# Nanobody mutants against an Actinomycetes SnoaL-like domain-containing protein

Target sequence: MEITEAEVVDAAAKMVEAFSNSRTDDYFACFAEDATFLFHPEDRRLESRSAYRALWETWIEGGWKVTDCKSTNRRIQLHGPIALLTHDVETHTEENGTRETSFERETIVFAKNPDGSVSCLHEHLSVDPSLAK

Starting nanobody, numbered sequentially like the target: QVQLQESGGGLVQAGGSLRLSCKASGIDLRYYTMTWYRQAPGKERELVALITALGDIRTVDSVKGRFTISRDNVQNTVYLEMNNLKPEDTAVYYCNAESGPNGTEYWGQGTQVTVSS

In silico complex, binder last:
Amino acid sequence: MEITEAEVVDAAAKMVEAFSNSRTDDYFACFAEDATFLFHPEDRRLESRSAYRALWETWIEGGWKVTDCKSTNRRIQLHGPIALLTHDVETHTEENGTRETSFERETIVFAKNPDGSVSCLHEHLSVDPSLAK
Amino acid sequence: QVQLQESGGGLVQAGGSLRLSCKASGIDLRYYTMTWYRQAPGKERELVALITALGDIRTVDSVKGRFTISRDNVQNTVYLEMNNLKPEDTAVYYCNAESGPNGTEYWGQGTQVTVSS
Repeated sequence: MEITEAEVVDAAAKMVEAFSNSRTDDYFACFAEDATFLFHPEDRRLESRSAYRALWETWIEGGWKVTDCKSTNRRIQLHGPIALLTHDVETHTEENGTRETSFERETIVFAKNPDGSVSCLHEHLSVDPSLAK
Repeated sequence: QVQLQESGGGLVQAGGSLRLSCKASGIDLRYYTMTWYRQAPGKERELVALITALGDIRTVDSVKGRFTISRDNVQNTVYLEMNNLKPEDTAVYYCNAESGPNGTEYWGQGTQVTVSS
């Protein structure tokens, strides 16, 4: 079962929208349970959706939230049921009354499941050194 | 306004024990990575031990088995239990709180630990 570019664009748009508005349930519905994550602020690989969600919830409880995220420069490679998406992200956050903006580059790996649904299998997030701060 | 206040430092003979405390206000420390650092005169600040928001603990090899970090969520306080102290443990000890996504850090003023022979 092959993934299409339209399916990747739709899956990425849903993920970015949920993330942009700190909609925890909708955001985490985008990931396979065994998805893995490499985020530059984390000193370890996150080995499941549940591990990432637990960490995310400590951030939310500590007063952090995402207020906007802009996805640009999307590039998509299709390989049967698997797709790689890269994009630039500009993320706006608020933490305990302080606003920050970050500029990052991200790789997202999507898969089309046997039931026809699309899940994220992996994210790799890095700092964009040309646009840092 | 966020504040971290260390206490419990002092002068102790080698082989002795101290417990350092870091009380937080303005944040709930259970949602932060809490780290003890130390800095001896003429040396760079070094990590000693940390406890993450998820409860994972890391301790550097030089103090492993002698120092223990812990957290009391009711008192909003993190502790460093220091046993079998050595003269090389002499330093100013600092408490740090860090949020994960933004990397915002809060620092205490430090507490002096002096270990005499």

Nothing was measured in a lab, so every structure and outcome here is a computed prediction.

## CDR3 and CDR1

With P101M in CDR3, the binder's predicted hold on the target tightened. Proline had rested against target W59 and W64. Methionine kept these and also reached target F19, F39, Y52 and L125, suggesting that a long, flexible side chain filled an aromatic pocket better. Binder T104 lost its hydrogen bond to target E95, but the mutant became the parent.

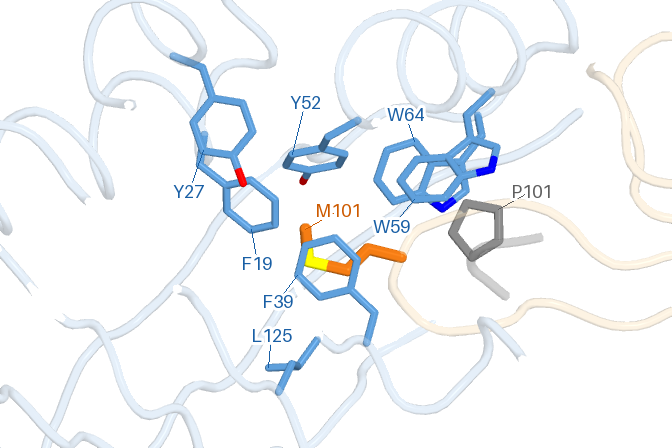
P101M among target F19, F39, Y52, W59, W64 and L125, with the old side chain gray, the new one orange and target residues blue. Dashes in these pictures mark polar contacts in a single prediction; the description keeps to bonds found in a majority of the models.

A mutant combining Y31G in CDR1 with S99P and G103R in CDR3 was compared with the parent, and its predicted binding was far worse. No reliable complex emerged. Binder Y31 had lain against target E61 and G62, while S99 had only grazed target W59, W64 and E95, and G103 target P41. Removing the ring, stiffening the loop or adding bulk could each have been responsible. The parent was kept.

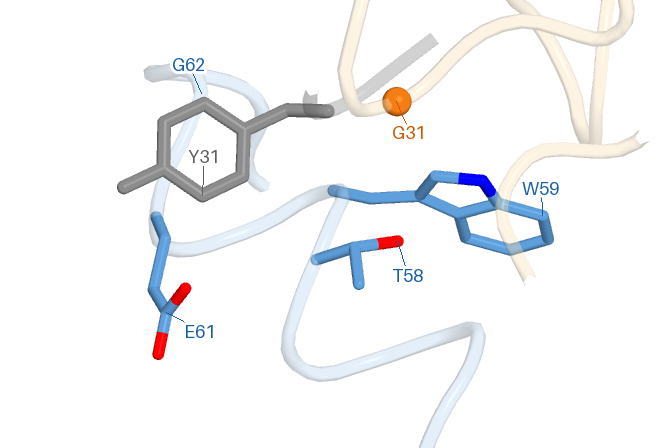
Y31G beside target T58, W59, E61 and G62.

Introduced together, Y32F in CDR1 and M101R and N102H in CDR3 strengthened predicted binding. Binder R101 kept methionine's packing partners except target Y52, and added a hydrogen bond to target Y27 and salt bridges to target E106 and E123. Arginine plausibly suited a pocket with both greasy walls and acidic groups.

Binder F32 still packed against target E95 but lacked tyrosine's hydrogen bonds to E95, N96 and the G62 backbone. Binder H102 traded asparagine's hydrogen bonds to target W64, T93 and S102 for packing on target S102 and E104 and a hydrogen bond to the latter. Binder S99 also gained a hydrogen bond to target E95. No single change could be credited, and all three were carried forward.

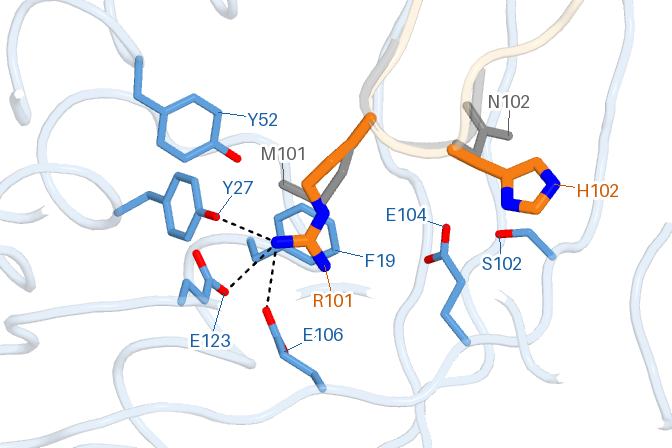
M101R and N102H with target F19, Y27, S102, E104, E106 and E123.

Making L50M in CDR2 with S99T and G103H in CDR3 left predicted binding about where it was. Binder H103 packed against and hydrogen-bonded to target P41 and E42, far more contact than glycine had made. However, M50 only brushed target D43, where leucine had packed, and T99 replaced serine's hydrogen bond to target E95 with packing on W64 and E95. Gains and losses may have cancelled, and none of the changes was kept.

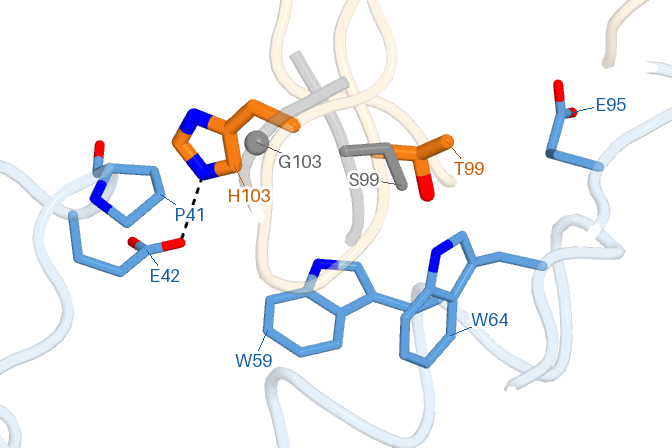
S99T and G103H near target P41, E42, W59, W64 and E95.

The CDR1 mutant Y31V was predicted to bind far less strongly than the parent, and could not be placed reliably on the target. Tyrosine had covered T58, E61 and G62 on a target helix. Short, branched valine probably could not span that surface, and the same lost coverage may have hurt the earlier mutant containing Y31G. Y31 stayed.

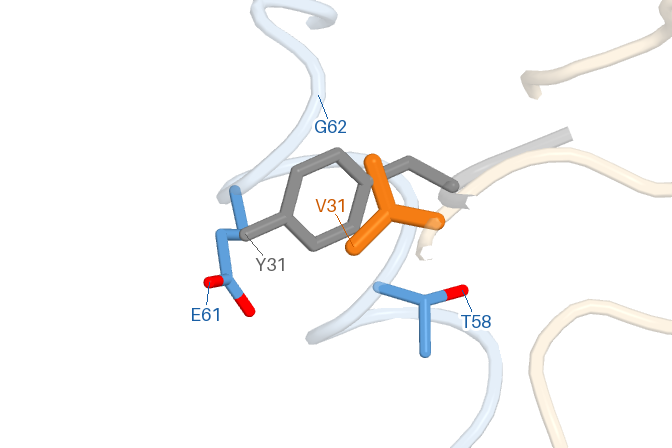
Y31V against target T58, E61 and G62.

R101G in CDR3 was a large loss for predicted binding and gave no dependable complex. Glycine had no side chain to replace arginine's packing in the target's aromatic pocket, its hydrogen bond to Y27 or its salt bridges to E106 and E123. This pointed to binder position 101 as an anchor, and arginine was retained.

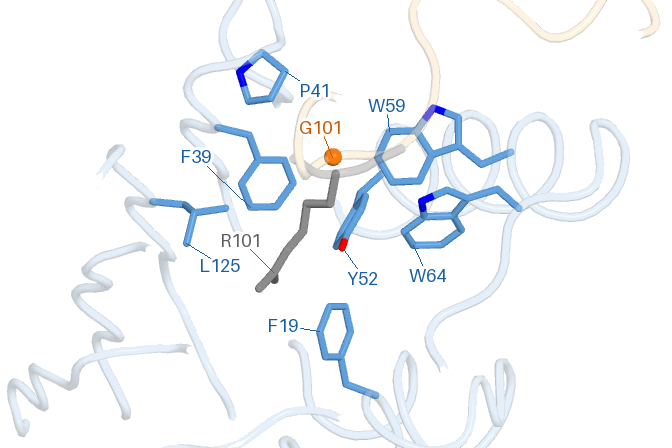
R101G among target F19, F39, Y52, W59, W64 and L125.

With F32R in CDR1, the predicted hold on the target was essentially unchanged. Phenylalanine's packing against target E95 gave way to a salt bridge with it and a hydrogen bond to the target G62 backbone. The cost of stripping water from the charged groups may have offset these bonds. The parent kept F32.

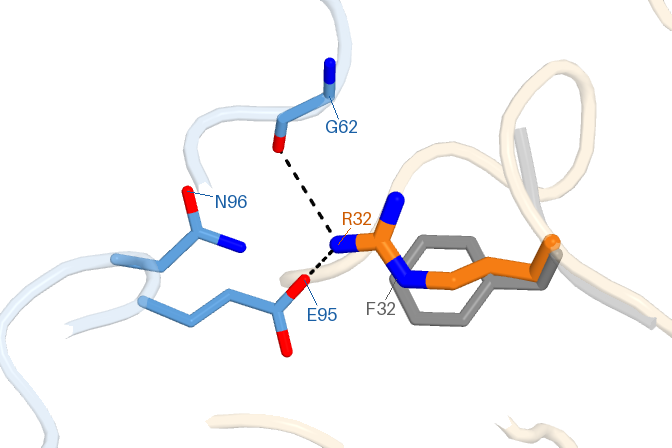
F32R near target G62, E95 and N96.

The CDR3 mutant G103D was judged a far worse binder than the parent in the prediction, and no trustworthy arrangement was found. Glycine had made only glancing contact with target P41. Since histidine had been tolerated here alongside other changes, size alone seemed an unlikely cause. Aspartate may instead have been repelled by nearby target acids such as E42 and E100. It was dropped.

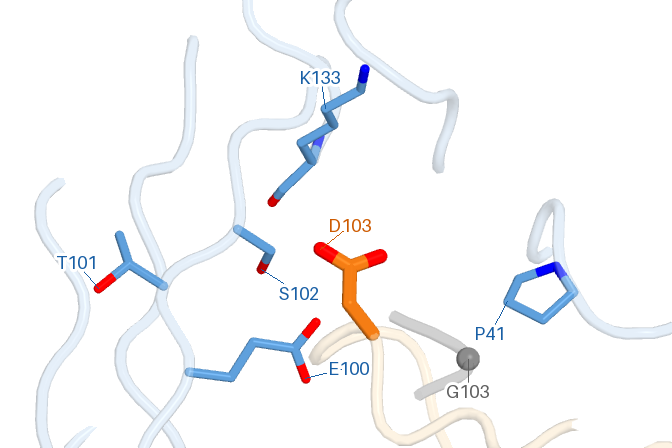
G103D laid onto the parent's pose, near target P41, E100, T101 and S102.

Built into the parent's CDR3, T104L sharply weakened predicted binding and left the binding mode uncertain. Threonine had packed against target E100 and hydrogen-bonded to it. Leucine offered no hydroxyl and more bulk, probably a poor match for a carboxylate. T104 was retained.

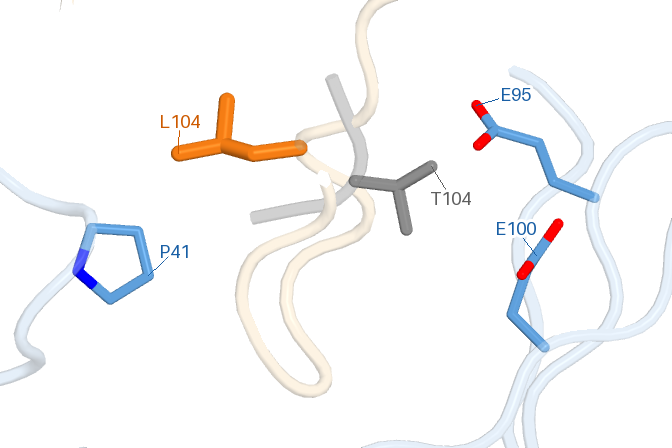
T104L near target P41, E95 and E100.

## The target's P41–D43 loop

Making T33K in CDR1 raised predicted binding by a large margin. Threonine had made no consistent contact, whereas lysine reached the backbone of target P41 and formed a hydrogen bond. Its positive charge probably also suited the adjacent target E42 and D43. This mutant became the parent.

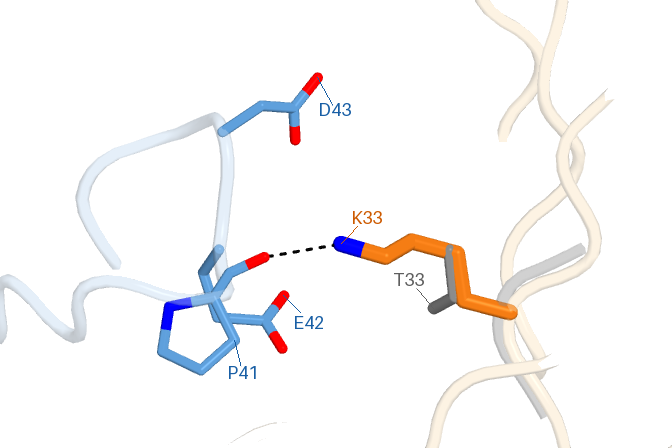
T33K beside target P41, E42 and D43.

The CDR2 mutant L50R was predicted to bind more strongly than the parent. Leucine now only skimmed target D43, while arginine formed a salt bridge with it. Binder K33 also gained a salt bridge to target E42, and binder R58 no longer pressed against the like-charged target R44. Better charge pairing along the loop was the likely benefit, and R50 was carried forward.

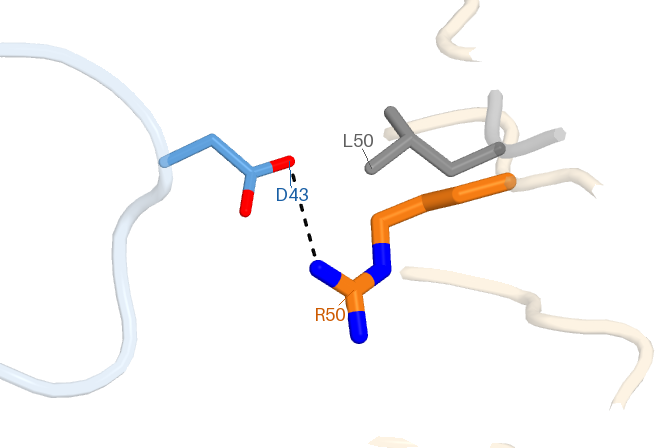
L50R with target D43.

## The target's A54–G62 helix and nearby tryptophans

L54Y in CDR2 was a large loss for predicted binding. Leucine had nestled against target A54, L55 and T58. Tyrosine packed only against target A54 and hydrogen-bonded to its backbone, while binder R50 gained packing on target D43. The long, rigid ring apparently fitted the helix less well than leucine's branched side chain, so L54 stayed.

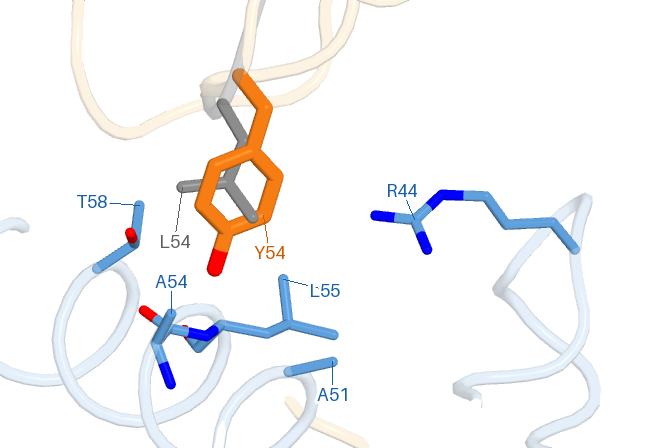
L54Y near target A54, L55 and T58.

With G100R in CDR3, the predicted hold on the target loosened greatly, and no credible complex was obtained. Glycine had only lightly touched target W59 and W64, so lost contacts explained little. Arginine may have crowded the tryptophans or distorted the loop just before binder R101. The change was discarded.

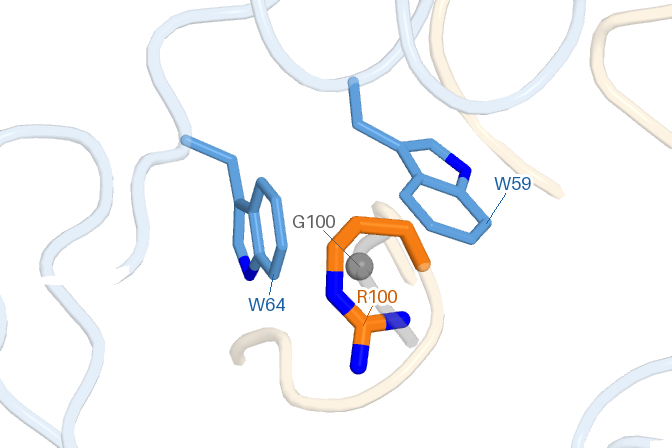
G100R beside target W59 and W64.

## Contacts around target E42, E95 and W64

The CDR1 mutant K33R was judged about equivalent to the parent in predicted binding. Arginine preserved lysine's hydrogen bond to the target P41 backbone and its salt bridge to E42, and added packing on P41. Binder R101 lost its packing on target W64. Either long, positive side chain seemed to serve at position 33, and lysine was kept.

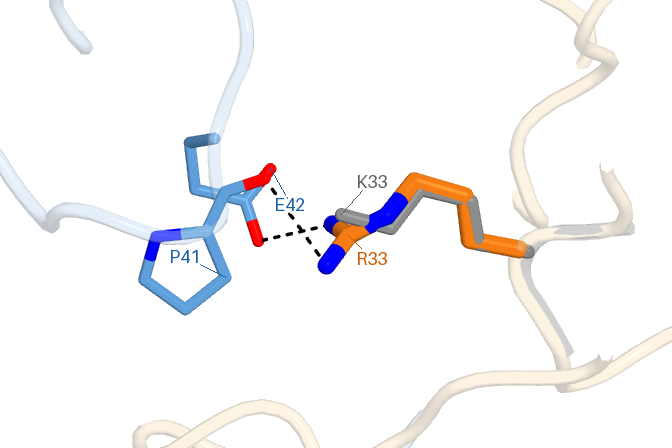
K33R with target P41 and E42.

Introduced into the parent's CDR3, Y106L roughly preserved predicted binding. Tyrosine had packed against and hydrogen-bonded to target E95, whereas leucine made no lasting contact, and binder R101 again lost its packing on target W64. The contacts did not explain this tolerance, though binder F32 and S99 also engaged target E95. Y106 stayed.

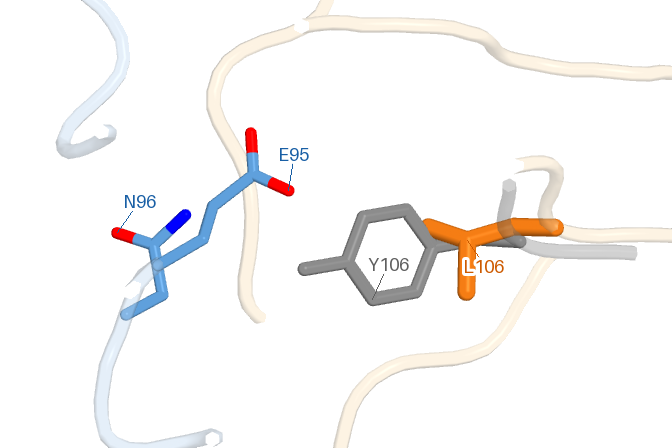
Y106L near target E95 and N96.

Making G100V in CDR3 drove predicted binding far down, with no convincing placement on the target. Glycine's slight contact with target W59 and W64 had now been disturbed by both a long, charged residue and a compact, nonpolar one. This suggested a shortage of room, or a backbone shape that needs glycine, more than a charge effect. The parent was kept.

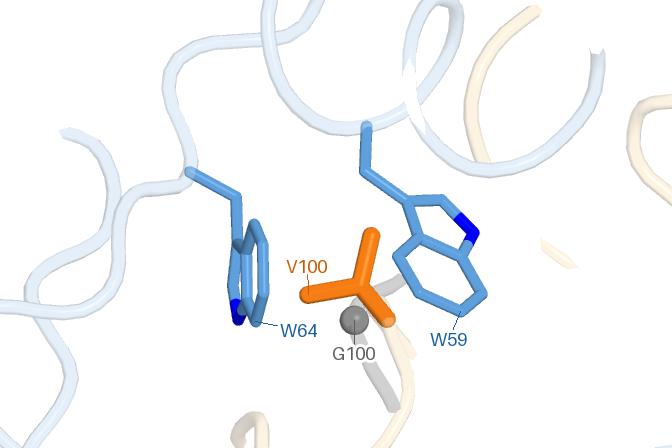
G100V beside target W59 and W64.

## The whole interface

The best design carried Y32F, T33K, L50R, P101R (by way of methionine) and N102H. It was predicted to bind far better than the starting nanobody, with a confidently modelled interface.

Final sequence: QVQLQESGGGLVQAGGSLRLSCKASGIDLRYFKMTWYRQAPGKERELVARITALGDIRTVDSVKGRFTISRDNVQNTVYLEMNNLKPEDTAVYYCNAESGRHGTEYWGQGTQVTVSS

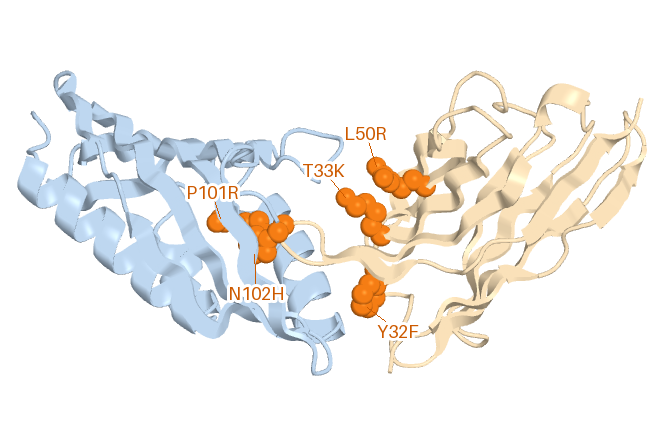
The final complex, with the target pale blue, the binder pale orange and side chains that differ from the start as orange spheres.

The predictions favored a long side chain at binder position 101. Arginine there packed among target F19, F39, W59, W64 and L125 while reaching Y27, E106 and E123. They also favored positive charges facing the target's P41–D43 loop: lysine or arginine at binder 33, and arginine at 50. On the target helix, they preferred the binder's broad Y31 ring and compact, nonpolar L54. In CDR3, they favored glycine at 100 and the small, polar T104 against target E100.

Binder positions 32 and 106, both facing target E95, were more forgiving. The changes to avoid, by these predictions, were shrinking binder 31, emptying the pocket at 101, adding a side chain at 100, and placing tyrosine at 54, aspartate at 103 or leucine at 104.